# Tuning a minibinder against a bacterial pyrophosphatase

The starting design is a 64-residue minibinder that rests its second and third helices, along with a loop, against a bacterial 7-methyl-GTP pyrophosphatase.

Target sequence: MPQKQLILASTSKYRQELLSRLAYSYSAQAPLVDEEKEKDPSLAPQALAEKLADLKAASLKAADKVVIGGDQLVSFEGRIIGKAHTPERAIEQLMSMQGKTHDLITAICVYDGDKKIAYTDITRMHMKKMTRAQIERYVQLDNPIDCAGSYKIEKHGIMLFDKIESQDFTAIQGLPLIELGKILENANL

Starting design: SLYYLMSESKDIAPEDVPELYEILMRLLEKYKNGEPFTKLEQRSFDYFRKFFKEHYGFDIRDYQ

Modelled complex:
């Protein structure tokens, strides 16, 4: 059987860096999906992440390709937590989550031709109890207005947590490389 | 209207538009009155300036 071309259906530089750790040749392409149009408010956060990962991978699938799609959402008390867009809203998002637990949901979908393989990582994030002043200081440091949940774990965001329950820390960064690696080993690449 | 332009954007979830609009209008009033911004208010104002410039090609400081 001829080897298939590996496609990452993402323009995310973070996901590209992550995939490069698996030592496959690949190309990155923008998925052909209007994500805002496909958001269904009746779906639970995990189901939505899985739907979006599937749609992204499927939008570029072909018989000669292995296509990876992914999506990541923050779920807190049954709600999706989006971008704050302003520091004031970032402070309020963190104030609402401080001292509590939220889920980081990272879904992937791989199409090996028409064969679908899916996997979802759920990381439980335990935030410290924090005062408003402490949160304001963090927001001034990282300006986390463009990321869901209002923290950047790769910058100073680690300071916000008592505990992180994860089976695969790369899922936190945007792709669950342990399981993705297993999936790709079984593909005709 | 600025509300309409924000609501038509792909970058802002529809449920966030009312609160972001309230923040924007409060900051524009301060700007028109010559009132100084705090650091956090300045960052919010900079976000809105960038948002409208990138999506619609104008500076909100010039909006009537």
């Amino acid at each position: 059987m001829p080897q298939k071309q590996l496609i990452l259906a993402s323009t995310s530089k973070y996901r590209q860096e992550l995939l490069s750790r698996l030592a496959y040749s690949y190309s990155a392409q923008a998925p052909l999906v209007d994500e805002e149009k496909e958001k269904d408010p009746s779906l639970a956060p995990q189901a939505l992440a899985e739907k979006l990962a599937d749609l992204k991978a499927a939008s570029l699938k072909a018989a000669d390709k292995v296509v990876i799609g992914g999506d990541q959402l923050v779920s807190f008390e049954g709600r999706i937590i989006g971008k704050a867009h302003t520091p004031e809203r970032a402070i309020e998002q963190l104030m609402s989550m401080q001292g509590k637990t939220h889920d980081l949901i990272t879904a992937i979908c791989v199409y090996d031709g028409d064969k679908k393989i899916a996997y979802t990582d759920i990381t439980r994030m335990h935030m410290k109890k924090m005062t408003r002043a402490q949160i304001e200081r963090y927001v001034q440091l990282d300006n986390p207005i463009d990321c869901a949940g209002s923290y950047k774990i790769e910058k100073h965001g680690i300071m916000l947590f008592d505990k992180i329950e994860s089976q695969d820390f790369t899922a936190i960064q945007g792709l669950p490389l342990i399981e993705l690696g297993k999936i790709l080993e079984n593909a005709n690449l | 209207s600025l509300y309409y332009l924000m609501s038509e954007s792909k970058d802002i979830a529809p449920e966030d538009v009312p609160e972001l609009y309230e923040i924007l209008m409060r900051l524009l009033e301060k700007y028109k009155n010559g009132e100084p911004f705090t650091k956090l208010e300045q960052r919010s104002f900079d976000y809105f300036r960038k948002f409208f410039k990138e999506h619609y090609g104008f500076d909100i400081r010039d909006y009537q």

Most contacts fall on the target stretch from H85 to I91, where a loop runs into a helix. Binder helix 2 offers D16, E19, L20 and I23 to target R89, and R26 to target E88. Helix 3 lays L40, R43, S44, Y47 and F48 along the same stretch, reaching out to target Q140 and I145.

All structures here are computed, and every binding outcome is a prediction from a modelled interface, not a measurement. Each candidate is built on the running best, initially the starting design.

## 1. D11I

Does D11I leave binding intact?

Result: No, it is predicted to impair binding. In the binder's loop, D11 makes a backbone hydrogen bond to target H85. Isoleucine has the same backbone atoms, but the candidate cannot be placed reliably on the target, so the contacts leave the loss unexplained.

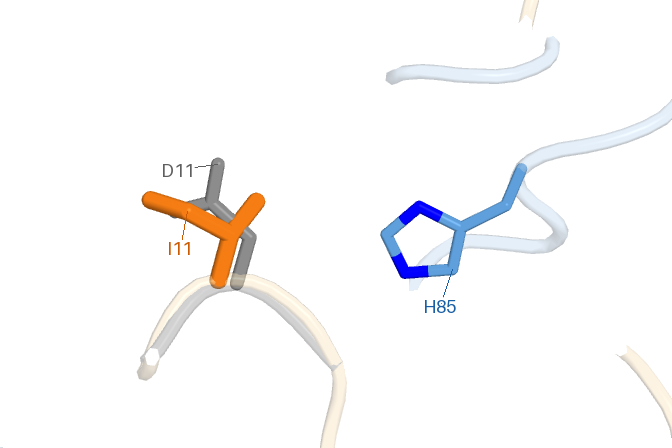
D11I beside target H85, with the old side chain gray, the new one orange and the target's residues blue. Only one of the repeated predictions is pictured each time, with dashes for its possible hydrogen bonds; the text goes by what most predictions agree on, which may be fewer bonds.

## 2. I23L

Is binding preserved, improved or reduced following I23L?

Result: Predicted binding is reduced. I23, on helix 2, rests against target R89, while the leucine version finds no dependable pose. The two side chains match in size and are similarly hydrophobic, which suggests that shape matters here.

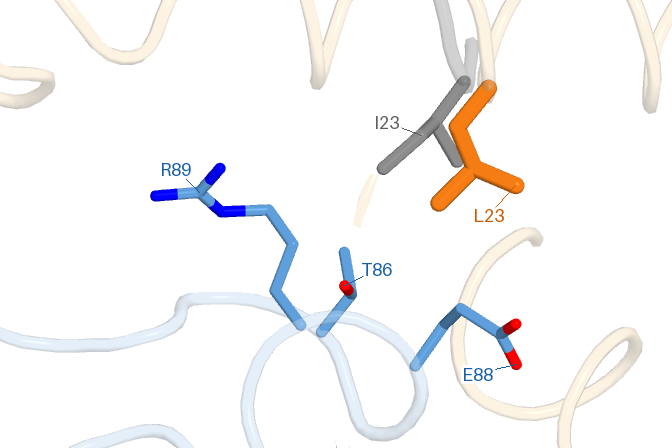
I23L with target T86, E88 and R89.

## 3. L20W and R26I

Is binding diminished in the L20W, R26I candidate?

Result: Yes, it is predicted to be diminished. On helix 2, L20 sits against target H85 and R89, and R26 forms a salt bridge with target E88. With both changed, the binder's placement is uncertain. Tryptophan's bulk, the lost charge or both could be responsible.

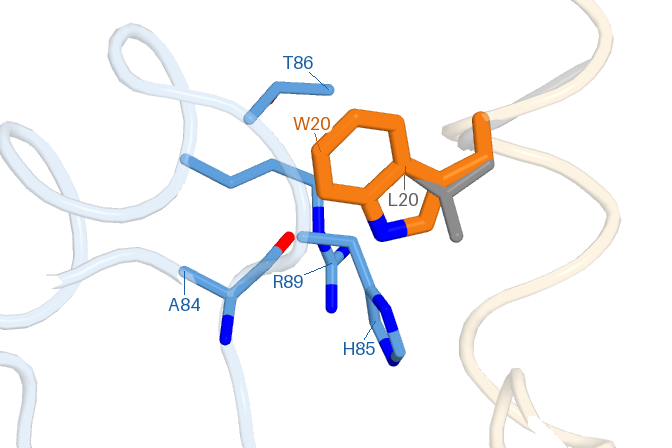
L20W laid onto the earlier design's pose, near target A84, H85, T86 and R89.

## 4. D16W

Does binding hold up under D16W?

Result: No, modelled binding weakens. D16, on helix 2, lies against target R89 and pairs with its positive charge. Tryptophan yields no trustworthy pose, perhaps because a large aromatic ring suits this polar spot poorly.

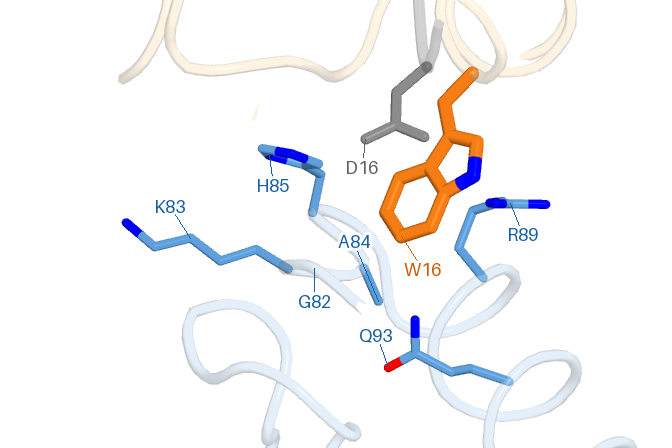
D16W among target residues including K83, H85, R89 and Q93.

## 5. L40I

Does L40I preserve, improve or reduce binding?

Result: Predicted binding is preserved. L40, on helix 3, touches target I91, and isoleucine reaches target P87 and E88 as well. The wider contact brings no clear advantage in this design, so the running best is unchanged.

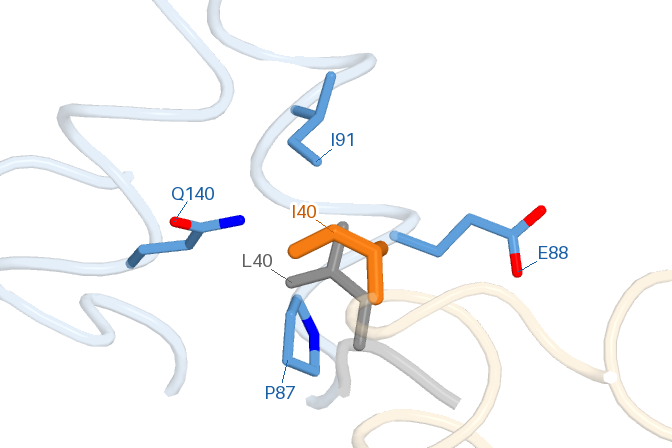
L40I with target P87, E88, I91 and Q140.

## 6. F48Y

Is binding diminished with F48Y?

Result: Yes, it is expected to weaken. The ring of F48, on helix 3, leans on target T86. Tyrosine adds only a hydroxyl, yet the modelled complex becomes uncertain. The site may lack room or a partner for that polar group.

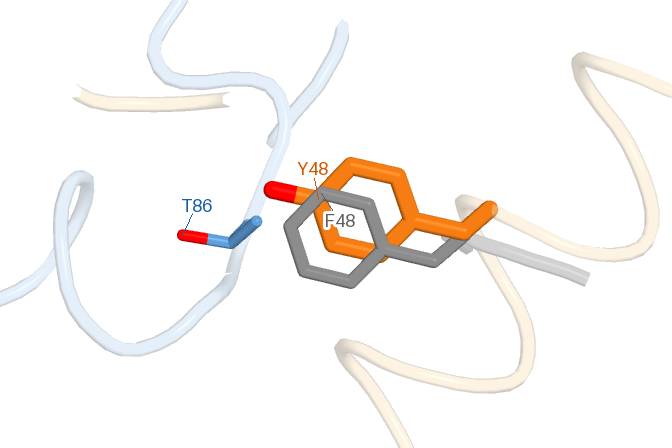
F48Y beside target T86.

## 7. E19Q and L20E

Do E19Q and L20E together leave binding intact?

Result: No, they impair predicted binding. E19Q removes a charge that pairs with target R89, while L20E puts a charge where leucine nestles against target H85 and R89. No convincing pose emerges. Moving the acid one place along helix 2 apparently fails to compensate, though neither mutation is tested alone.

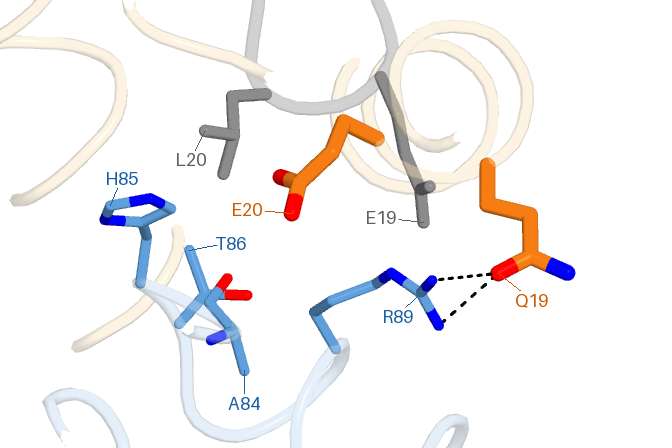
L20E and E19Q with target A84, H85, T86 and R89.

## 8. D16L

Is binding preserved, improved or reduced after D16L?

Result: Reduced, according to the prediction. Leucine cannot form aspartate's salt bridge with target R89, and the candidate has no reliable placement. Together with D16W, this suggests that binder position 16 prefers a polar side chain.

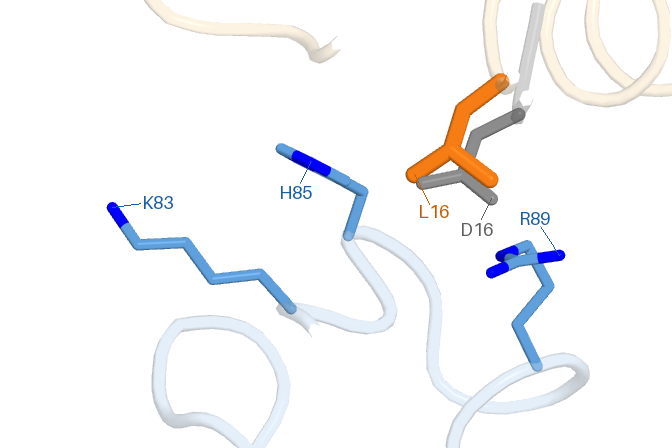
D16L near target K83, H85 and R89.

## 9. R43G

Is binding diminished in the R43G candidate?

Result: No, predicted binding is enhanced. R43, on helix 3, lies against target P87 and Q140 and hydrogen bonds to the backbone of target V139 and Q140. Glycine merely grazes P87. Lost contacts do not explain a gain, but removing a long side chain may let the helix settle more comfortably. R43G enters the running best.

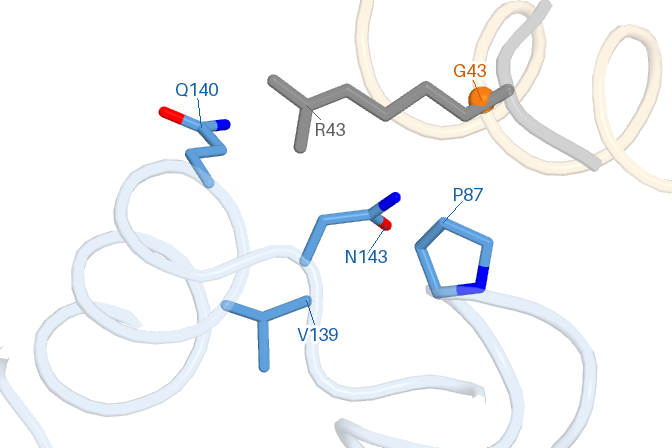
R43G with target P87, V139, Q140 and N143.

## 10. R26K

Does R26K leave binding intact?

Result: No, computed binding suffers. Binder R26 forms a salt bridge with target E88, whereas lysine keeps the charge but holds no lasting contact. Arginine's longer reach and broad guanidinium group probably help span the gap.

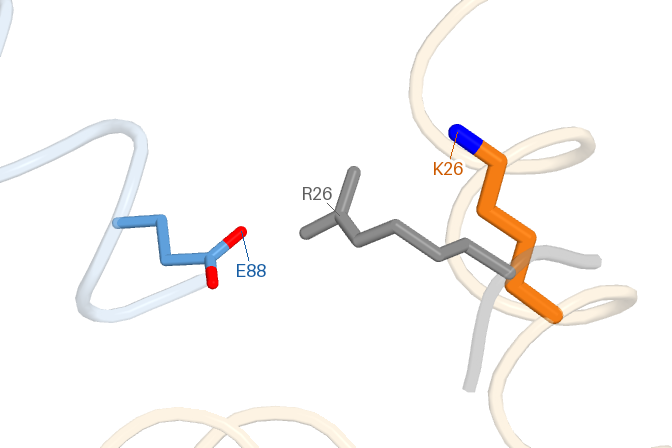
R26K and target E88.

## 11. F48N

Is binding preserved, improved or reduced following F48N?

Result: Predicted binding is sharply reduced. A small polar amide replaces the ring that covers target T86, and the binder can no longer be positioned with confidence. Since tyrosine also loses ground, the site seems to favor a fully nonpolar ring.

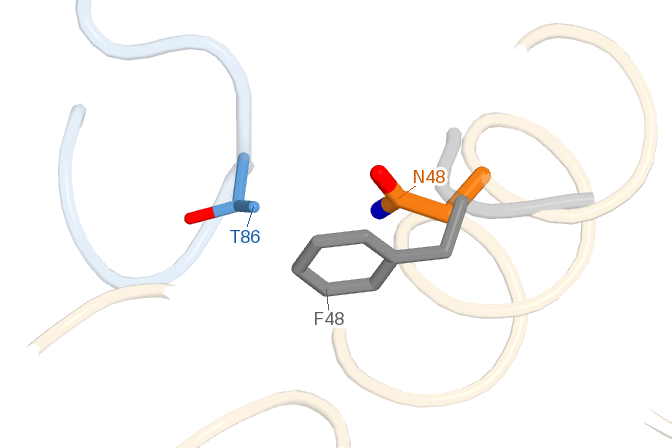
F48N laid onto the earlier design's pose, beside target T86.

## 12. L40I alongside G43

Is binding diminished by L40I, now that the binder carries G43?

Result: No, it is predicted to be greatly enhanced. Where leucine meets only target I91, isoleucine also meets P87, E88 and Q140, and binder S44 gains a hydrogen bond to target E88.

The same mutation is about neutral in candidate 5, which still has R43 roughly one helical turn away. Removing that arginine plausibly lets the branched isoleucine seat more fully. The running best now carries L40I and R43G.

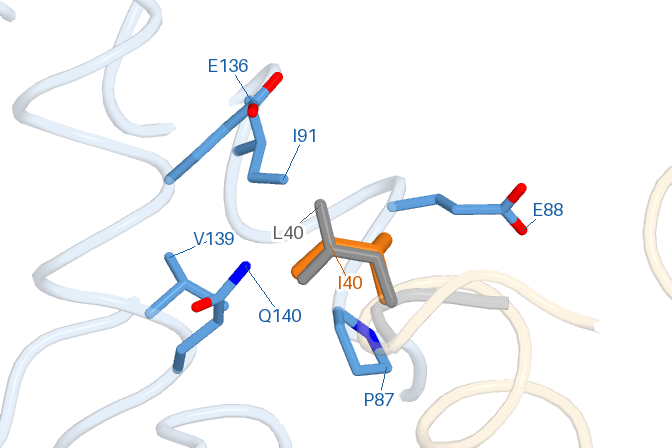
L40I among target P87, E88, I91, E136, V139 and Q140.

## 13. G43M

Does binding stay intact with G43M?

Result: No, modelled binding is impaired. Glycine only brushes target P87, while methionine presses against target P87, Q140 and N143. Once again the longer side chain touches more and fares worse, supporting the idea that bulk here hinders the fit of helix 3.

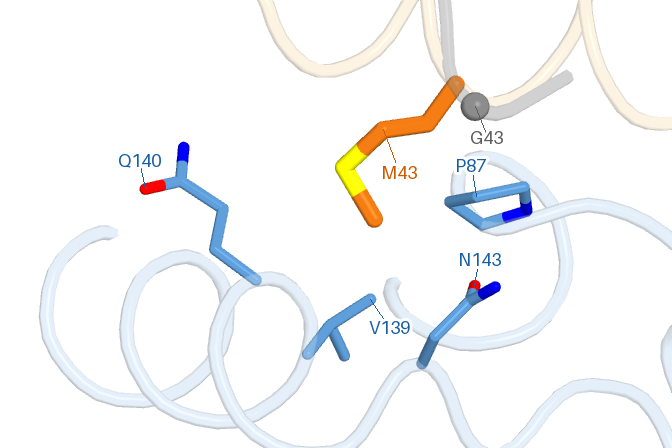
G43M with target P87, V139, Q140 and N143.

## 14. Y47H

Does Y47H preserve, improve or reduce binding?

Result: It greatly reduces predicted binding. Y47, on helix 3, hydrogen bonds to target H85 and lies across target H85, T86 and I145. With histidine, no dependable arrangement appears. The smaller ring probably cannot match tyrosine's reach or packing surface.

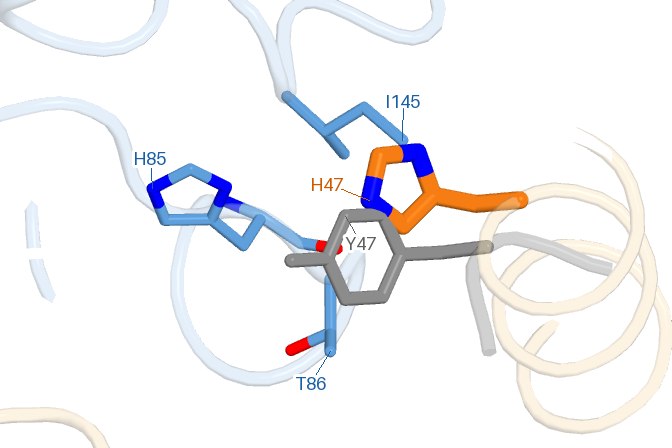
Y47H near target H85, T86 and I145.

## 15. I12Y

Is binding diminished in the I12Y candidate?

Result: No, predicted binding is about the same. In the binder's loop, I12 skims target H85, and tyrosine makes fuller contact. However, binder Y47 loses its hydrogen bond to that same histidine, so gain and loss may cancel. The running best keeps I12.

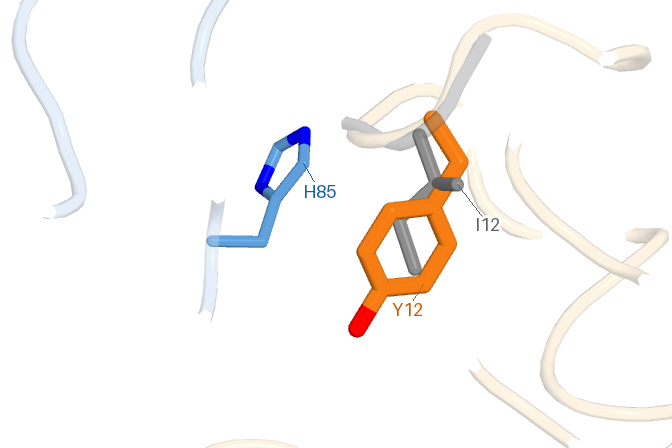
I12Y beside target H85.

## 16. D16Q and I23E

Do D16Q and I23E leave binding intact?

Result: Yes, and they are predicted to improve it. Binder position 16 trades its salt bridge with target R89 for a hydrogen bond to the backbone of target K83. Position 23 also leaves R89, hydrogen bonding to target T86 and resting against T86 and E88.

There are apparent costs: binder E23 sits near the like charge of target E88, binder S44 loses a hydrogen bond to E88, and binder Y47 leaves target I145. Meanwhile, an unfavorable approach between binder E41 and target E88 disappears. The new hydrogen bonds may tip the balance, but neither mutation can be credited alone. Both join the running best.

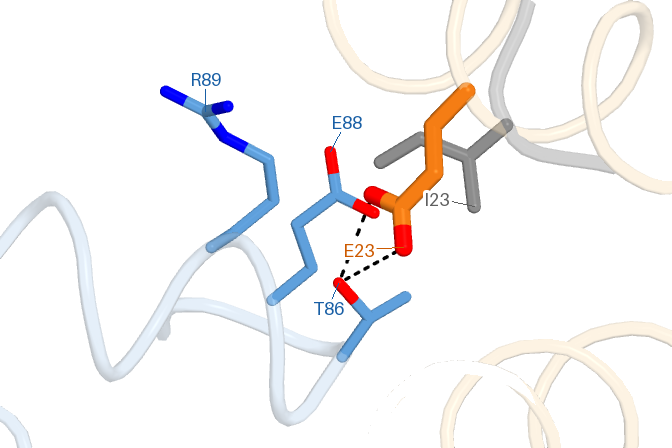
I23E with target T86, E88 and R89.

## 17. K10L and R26K

Is binding preserved, improved or reduced following K10L and R26K?

Result: Predicted binding is reduced. K10, in the binder's loop, forms a salt bridge with target D34, whereas leucine hardly reaches target E36. R26K again gives up the bridge to target E88. Binder E23 no longer crowds that charge, but any relief seems insufficient. Because R26K is harmful alone in candidate 10, the effect of K10L remains unclear.

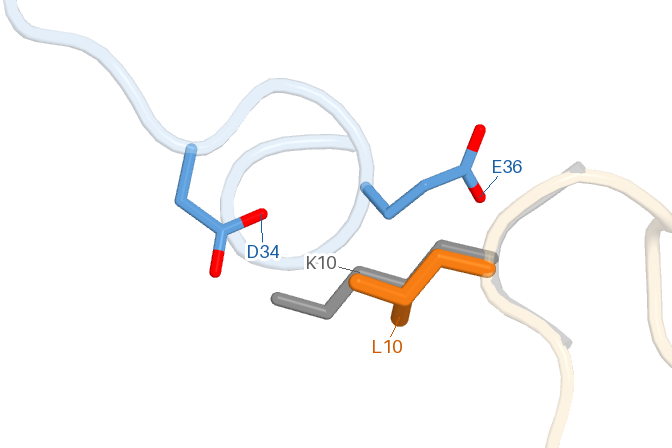
K10L near target D34 and E36.

## What this target wants from a binder

The best design overall is candidate 16, carrying D16Q, I23E, L40I and R43G. Its interface is modelled with confidence, and it is predicted to bind far better than the start.

Final design: SLYYLMSESKDIAPEQVPELYEELMRLLEKYKNGEPFTKIEQGSFDYFRKFFKEHYGFDIRDYQ

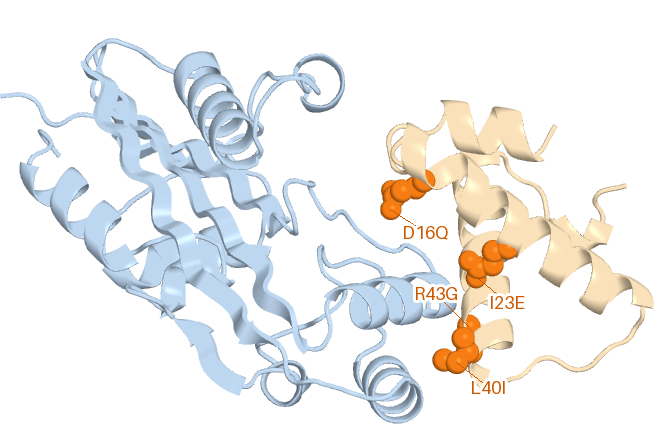
The final complex, with the target pale blue, the binder pale orange and the side chains that differ from the start as orange spheres.

The predictions favor a binder that covers the target's H85 to I91 stretch with well-fitted packing. On helix 3, that means Y47 against target H85 and T86, F48 against T86, and S44 touching T86 and hydrogen bonding to the backbone of target E88. Isoleucine at binder position 40 is favored when paired with glycine at 43, so a neutral mutation can be worth revisiting after a neighbor changes.

Around that core, the predictions favor polar partners, notably the binder's Q16 and E23 together and arginine at 26 for target E88. The best design also keeps L20 against target H85 and R89, E19 paired with target R89, and K10 paired with target D34, although none of these three is tested alone.

The predictions argue against hydrophobic replacements at binder positions 11 and 16, leucine at 23, lysine at 26, long side chains at 43, and especially smaller polar residues at 47 and 48. Even conservative swaps such as F48Y can cost predicted binding, and extra contacts do not by themselves make a better fit.